A minibinder for a Gammaproteobacteria response regulator: what each mutation did

The target is a response regulator from Gammaproteobacteria, and the sequence used here may be only one domain of it. Proteins of this family typically pass on a signal when a partner kinase phosphorylates them.

Target sequence: MIIERRNTISIKVLIVDDEEIILEEASETLTEEGYECFVAIGVKAAVEIIETTPGISLILTDLRMPGESGADLIKMVEEKFGQDIKFIVMSGHAFPTIETDDIDLDLYPFLRKPLDIENLIEMVDSVLETKE

The binder is a 94-residue minibinder, and the work began from this design.

Starting design: GVKIKYKGGPNAALKIEDDNFLIKLFAFKSKPVIIQVFDKKDPDDIDNFFIKVEKPIEILENKKEILKLFEEIGSYMEKEKAEKLLSIVREVLQ

This is the structural model for those sequences.
């Protein structure tokens, strides 16, 4: 007996940046590629979404945000939700000057802002292995 | 000198760094392997390579496979930059 199921579950991606235009550009691009996108204007909003949204597979986070940084977000998520959530880091600077003793930001995939659409798609697809 | 750092697990990463370059290699259960080359003298220019392989996490444990990846990406770069890149990678993996 073969049971065919409709594919009703999209892969969930959370985008975190204090710049609304970045949230709009990234979410529109990734939605067109078939991802289910959630957006957060900062770390507090991001944590609320993670706590209330099961199955987030990837967080694309800016590093320098008012209040808590993207490095703080990575640390909080990896401590509370384990290592199954993947991260891509965004910054306007290739060598950002954010001090952190516990996280080596160079051990995460990086996207330079302003975002290149093709690099964004290819990076997300590669981290998640959702496309050929 | 040349520095190297590993992060193991399902989100495996390798960092290779000297005075001129920061090189990041990422391997997941998913394919492809991701290589990012940052030129410290031209920080606006990041070379991104996405290389399909069968067993990406195992590549980080195999010096010959790492060298093959860098030889492949070197063919898409300027000759002098590729030579410098390969020299750094060979030094670390010896």
């Amino acid at each position: 007996m073969i049971i065919e199921r409709r594919n009703t579950i999209s892969i969930k991606v959370l985008i975190v940046d204090d710049e609304e235009i970045i949230l709009e550009e990234a979410s529109e691009t990734l939605t067109e590629e078939g991802y289910e996108c959630f957006v957060a204007i900062g770390v507090k909003a991001a944590v609320e979404i993670i706590e209330t949204t099961p199955g987030i597979s990837l967080i694309l986070t800016d590093l320098r945000m008012p209040g808590e940084s993207g490095a703080d977000l990575i640390k909080m998520v990896e401590e509370k939700f384990g290592q199954d959530i993947k991260f891509i880091v965004m910054s306007g600077h290739a060598f950002p000057t954010i001090e952190t003793d516990d996280i080596d930001l160079d051990l995460y995939p990086f996207l330079r802002k302003p975002l290149d659409i093709e690099n964004l798609i290819e990076m997300v697809d590669s981290v998640l292995e959702t496309k050929e | 000198g040349v520095k190297i750092k590993y992060k193991g697990g399902p989100n495996a990463a390798l960092k290779i760094e000297d005075d001129n370059f920061l090189i990041k290699l990422f391997a997941f259960k998913s394919k492809p392997v991701i290589i990012q080359v940052f030129d410290k003298k031209d920080p606006d220019d990041i070379d991104n390579f996405f290389i399909k392989v069968e067993k990406p996490i195992e590549i980080l444990e195999n010096k010959k496979e790492i060298l093959k990846l860098f030889e492949e990406i070197g063919s898409y770069m300027e000759k002098e930059k590729a030579e410098k890149l390969l020299s750094i990678v060979r030094e670390v993996l010896q």

The site on the target mixes several kinds of surface. D104 and D106 form an acidic patch. Beside it, F95, L107, Y108, P109 and F110 offer greasy and aromatic surface. A helix contributes E122, M123, S126 and V127, while K86 and R112 add positive charge. The starting binder met the acids with K5, K15 and K24, and covered the greasy parts with F26, I34, F38, I46 and F50. Its D44 paired with the target's R112.

Every structure and every effect on binding described here is a computed estimate from a prediction model, plausible perhaps, but not a laboratory result. Each variant was compared with the best design so far.

The first variant combined K24L and D44I. Together they were predicted to be harmless, with no real change in rank, so the starting design was kept. K24, on a binder strand, had a salt bridge with the target's D106, and D44, in a loop, had one with R112. L24 still lay against D106 but without the charge pairing, and I44 made only slight contact with A94 and R112. Binder F38 and P43 gained contacts with P96 and A94, which may have offset the lost salt bridges, though the pair cannot show what either mutation did alone.

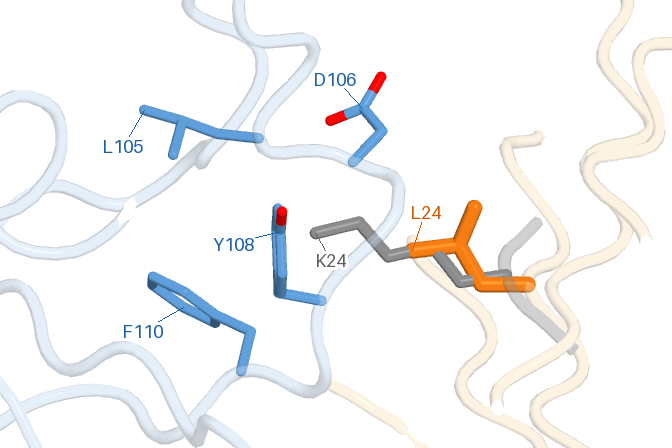
K24L with target residues L105, D106, Y108 and F110; the old side chain is gray, the new one orange and the target's residues blue. The close-ups each come from a single predicted structure, whose polar contacts are dashed; only those that persist from model to model count as bonds in the text.

Next came K52F, on a binder strand near the target's helix. It came out behind in the prediction and was not kept. K52 had no steady contact with the target, whereas F52 lay against M123. That extra greasy contact evidently did not pay. The salt bridge between binder K24 and target D106 was also lost in this model, which may be part of the reason.

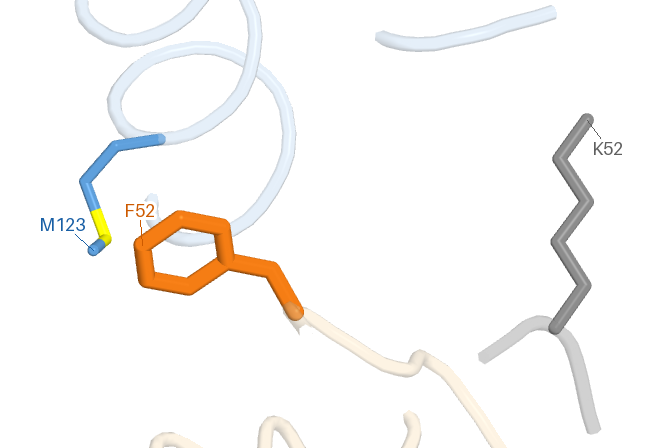
K52F with target residue M123, the old binder laid onto the new pose.

Q36N shortened a side chain in the middle of a binder strand. It was predicted to be very harmful, and the best design so far stayed the same. Q36 had hydrogen-bonded through its side chain to the backbone of target F110 while resting on F110 and M123. With N36 the model could not place the binder with confidence, so the new contacts cannot be read. Asparagine is one carbon shorter, and probably could not span the same distance.

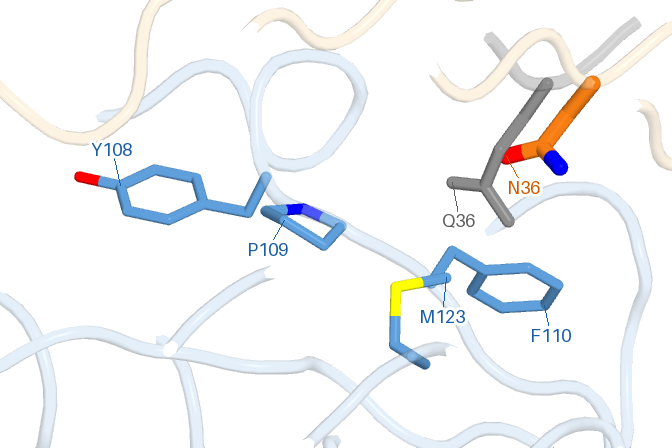
Q36N with target residues Y108, P109, F110 and M123.

K5L replaced a lysine at the acidic patch with a greasy residue. It was predicted to be harmful and was dropped. K5 had paired with target D104 and covered L107; L5 touched D106 and L107 but could not form a salt bridge. Binder K15 lost its own pairing with D104 as well, and N11 its hydrogen bond to the Q83 backbone. An uncharged side chain facing two aspartates is the likely weakness.

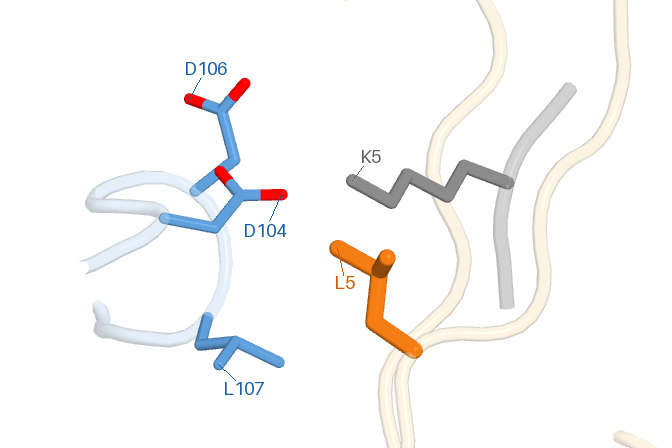
K5L with target residues D104, D106 and L107, the old binder laid onto the new pose.

N11D changed a loop residue at the edge of the site. It was predicted to be harmless, neither ahead nor behind, and the starting design remained the reference. The side chain of N11 had hydrogen-bonded to the backbone of target Q83 and lain against K86, and D11 kept neither contact steadily. Binder K5 also lost its contacts with D104 and L107, while Y6 picked up L107 and K7 picked up E78. These gains may have balanced the losses.

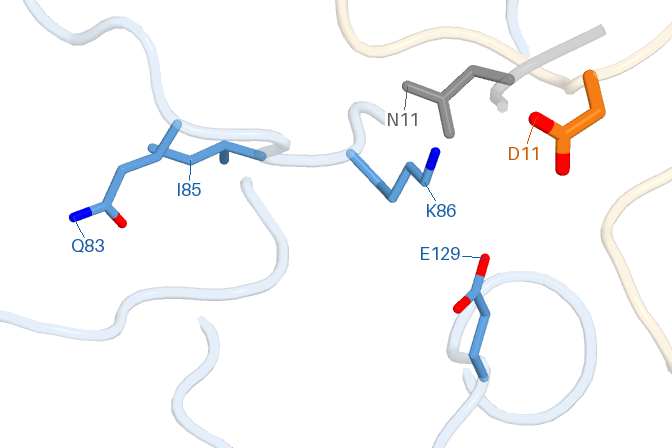
N11D with target residues Q83, I85, K86 and E129.

Y6E and V53T were tried together. The variant came out behind in the prediction and was set aside. Neither position had a steady target contact before or after, so any effect was indirect. Around them, binder K3 took over the salt bridge with D104 while K5 turned to E78, and N11 lost its hydrogen bond to Q83. The contacts do not say which mutation did the harm.

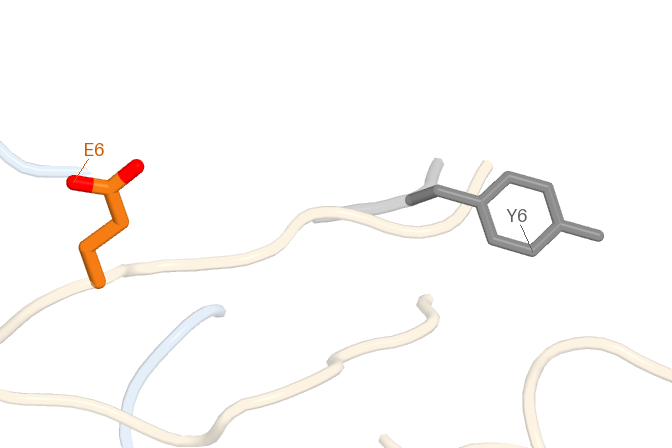
Y6E, the old binder laid onto the new pose; no target residue is close enough to be drawn.

Q36K returned to the middle strand, this time with a longer, charged side chain. It was predicted to be very harmful, and the design it was built on was kept. Once again the model gave no trustworthy placement, so only the loss of Q36's contacts with target F110 and M123 can be discussed. A positive charge is probably unwelcome against that largely greasy surface. With Q36N also failing, both the length and the neutrality of glutamine seem to matter.

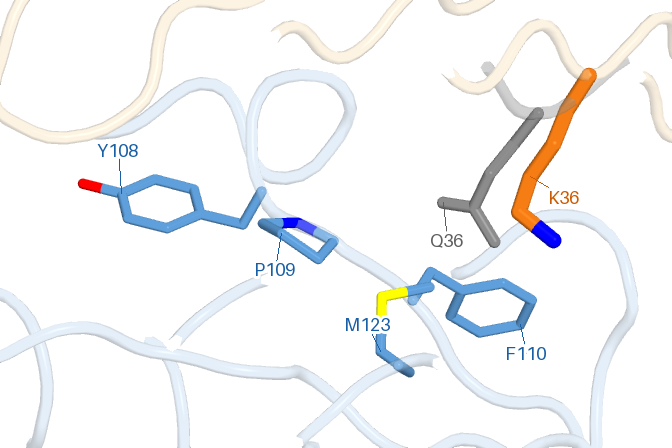
Q36K with target residues Y108, P109, F110 and M123.

K15N removed a lysine from the acidic patch. It was predicted to be harmful, and the best design so far was unchanged. K15 had made salt bridges with both D104 and D106; the side chain of N15 managed only a hydrogen bond to the backbone of D106. Binder K5 shifted to pair with D106 but let go of L107. Losing a positive charge between two acids is the likely cost.

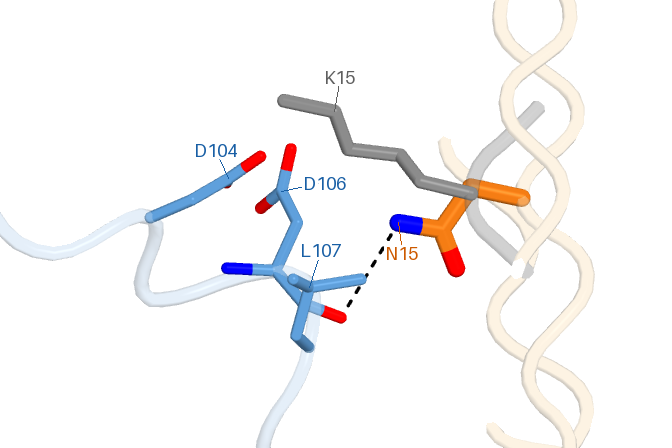
K15N with target residues D104, D106 and L107.

K5Q and S30T were made together, and the variant came out behind in the prediction, so it was not carried forward. Q5 made only faint contact with D104 and L107, where K5 had a salt bridge. In its loop, S30 had hydrogen-bonded to the backbone of target S126, and T30 bonded to E129 instead. The lost charge at position 5 fits the result of K5L, but the share of S30T cannot be separated.

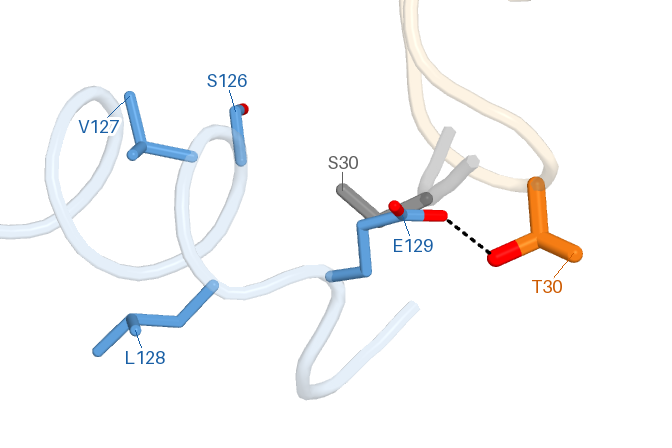
S30T with target residues S126, V127, L128 and E129.

I34M and F50W altered two greasy residues facing the target's helix. The pair was predicted to be harmful and was dropped. I34 had rested on M123 and S126, while M34 reached P109 and M123. F50 had covered E122, M123 and S126; W50 kept E122 and hydrogen-bonded to S126. Binder P32 and Q36 also lost contacts nearby, with S126 and F110. The new shapes perhaps fitted less well, but neither can be blamed alone.

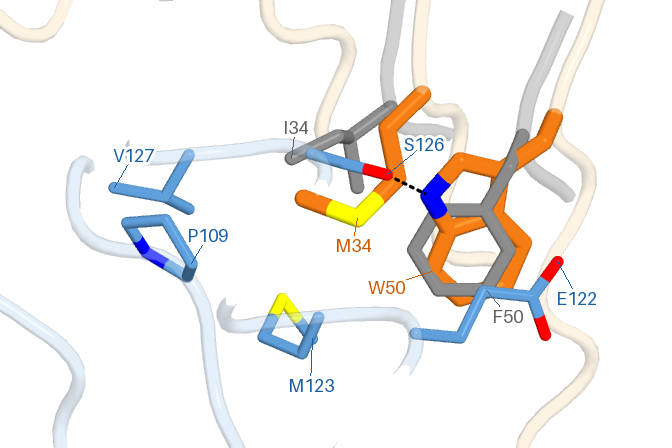
F50W and I34M with target residues P109, E122, M123, S126 and V127.

K7R and E61K came as another pair. This variant was predicted to be helpful and became the best design so far. K7 had only lain against target L107; R7 kept that contact and added a side-chain hydrogen bond to the L107 backbone. Arginine can form more hydrogen bonds than lysine, which may have helped. Position 61, on a binder helix, touched nothing on the target in either form, and its share of the gain is unknown.

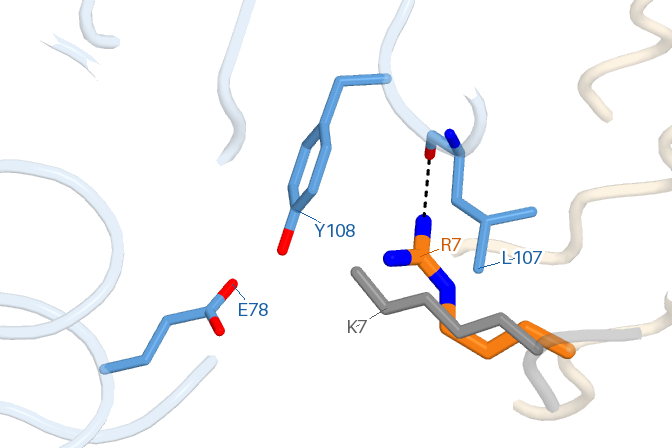
K7R with target residues E78, L107 and Y108.

E54K, built on that design, changed a loop residue from negative to positive. It came out ahead in the prediction and was carried forward. Neither E54 nor K54 had a steady target contact. Elsewhere, binder P10 gained contact with Q83, while N11 let go of K86 and K31 of S126. These small shifts do not explain the gain.

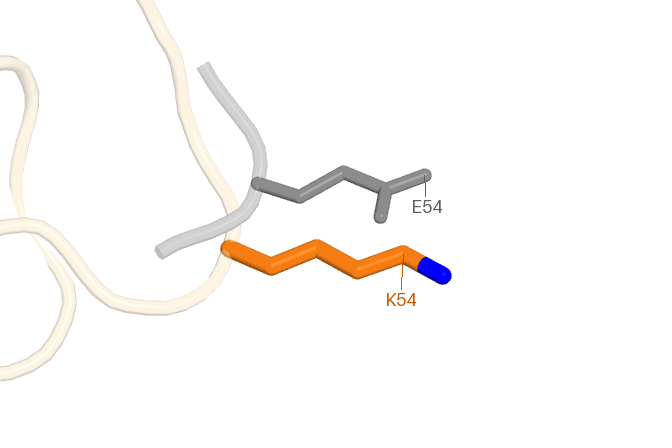
E54K; no target residue is close enough to be drawn.

I46S cut a greasy strand residue down to a small polar one. It was predicted to be very harmful, so the design carrying K7R, E61K and E54K was kept. I46 had lain against target F110 and R112, and S46 had no steady contact at all. Serine is probably too small and too polar to replace isoleucine beside F110.

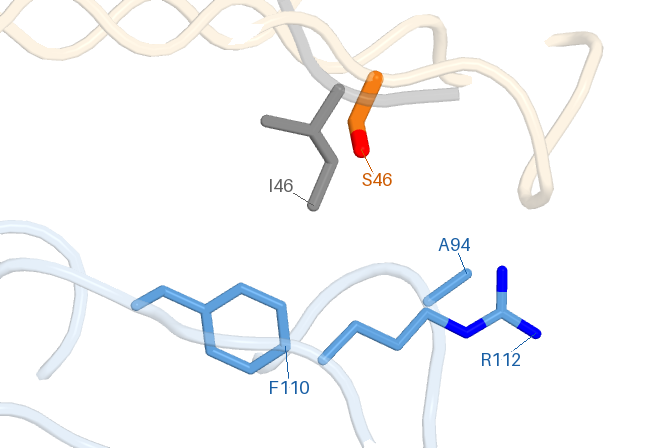
I46S with target residues A94, F110 and R112.

N11K came back to the loop near Q83. It was predicted to be harmful and was not kept. In this background N11 had bonded to Q83 through both its backbone and its side chain; K11 kept no steady contact. Binder R7 also lost its hydrogen bonds to the L107 backbone and to Y108. N11D had given up its Q83 contact without a penalty, so that loss alone may not be the cause; a positive charge close to target K86 may have added to it.

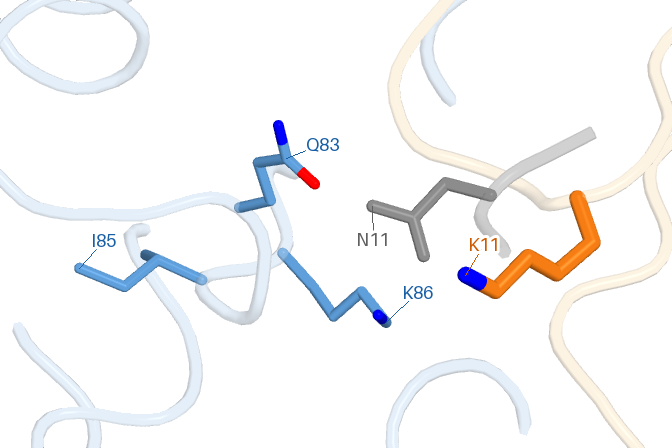
N11K with target residues Q83, I85 and K86.

F38Y added a single hydroxyl group to a strand phenylalanine. It was predicted to be very harmful, and the best design so far stood. F38 and Y38 touched the same target residues, A94, F95 and F110, so the contacts themselves do not explain the drop. One possibility is that the polar hydroxyl sat poorly against greasy surroundings.

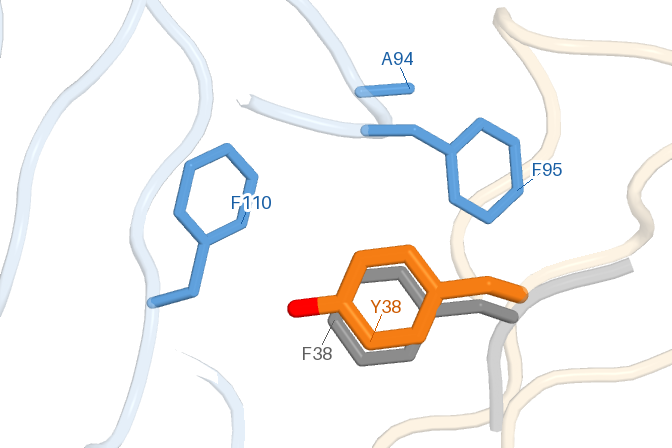
F38Y with target residues A94, F95 and F110.

D44S took the charge from the loop residue facing R112. It was predicted to be harmful and was dropped. D44 had paired with R112 and lain against it, and S44 scarcely reached it. The lost charge pairing is a reasonable explanation, although D44I, tested with K24L, had lost the same salt bridge without falling behind.

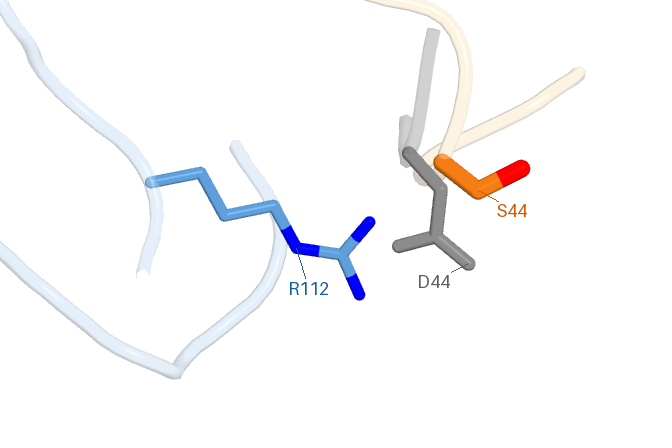
D44S with target residue R112.

K15N was tried again, now on the improved design. It was predicted to be very harmful, a larger drop than in the starting design. N15 again swapped the salt bridges with D104 and D106 for a side-chain hydrogen bond to the D106 backbone. K5 turned to D106 and left L107, and R7 lost its contacts with Y108. The missing positive charge remains the likeliest reason.

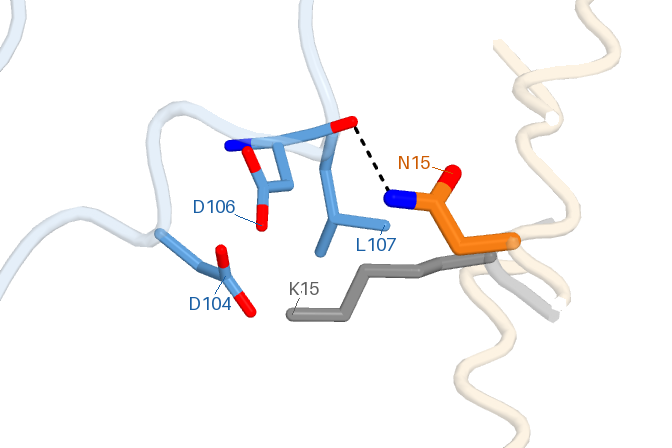
K15N with target residues D104, D106 and L107.

P32N changed a strand residue beside the end of the target's helix. It was predicted to be helpful and became the new best design. P32 had only rested on S126 and E129. N32 stayed against S126 and hydrogen-bonded through its side chain to the S126 backbone, something proline's side chain cannot do. Binder K31 also gained a side-chain hydrogen bond to the E129 backbone, and K52 lay against E132.

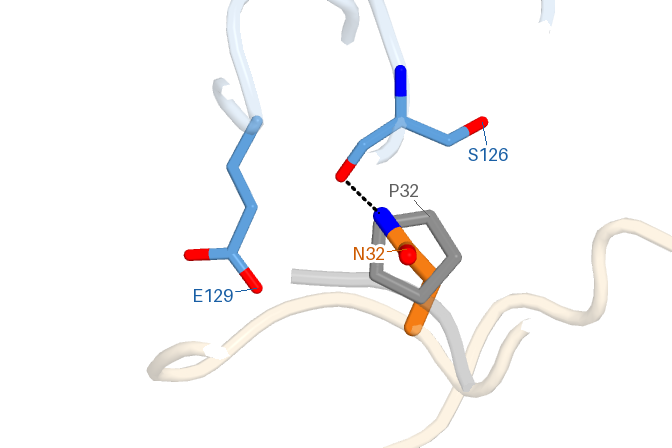
P32N with target residues S126 and E129.

The best design overall therefore carried K7R, E61K, E54K and P32N, and was predicted to bind far better than the starting design.

Final design: GVKIKYRGGPNAALKIEDDNFLIKLFAFKSKNVIIQVFDKKDPDDIDNFFIKVKKPIEILKNKKEILKLFEEIGSYMEKEKAEKLLSIVREVLQ

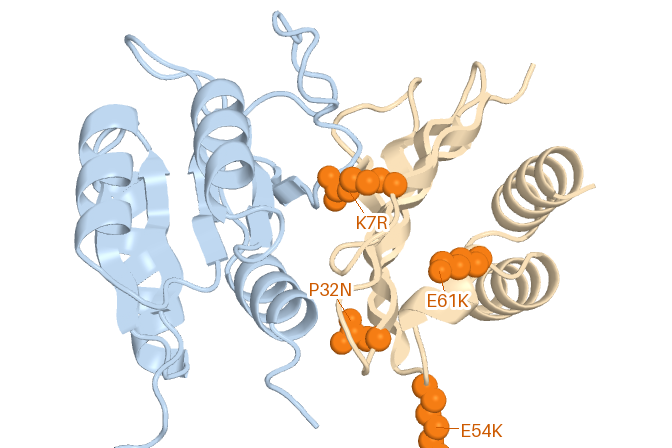
The whole final complex, with the target in pale blue, the binder in pale orange and the side chains that differ from the start as orange spheres.

What this target wants from a binder, as far as the predictions go, is positive charge at its acidic patch and a close greasy fit beside it. They favor lysine at positions 5 and 15, facing D104 and D106; K15N lost ground in both backgrounds, and neither leucine nor, alongside S30T, glutamine served at position 5. K24 also pairs with D106, but its only test, shared with D44I, showed no clear need for it.

Against F95 and F110, the predictions favor phenylalanine at 38 and a greasy side chain such as isoleucine at 46, and they advise against even a small polar addition at 38. Position 36 wants a neutral side chain that can hydrogen-bond and is as long as glutamine. I34 and F50 are best left alone, though they were only tested together.

Around the rim, asparagine at 32 suits the exposed backbone at S126, and arginine at 7 suits L107 and Y108, with the doubt that E61K came with it. Aspartate at 44 is the safer partner for R112. Position 11 tolerated aspartate but not lysine, in different backgrounds, so added positive charge near K86 is best avoided, as is an aromatic at 52. The gain from E54K is a reminder that a residue away from the interface can matter in the prediction for reasons the contacts do not show.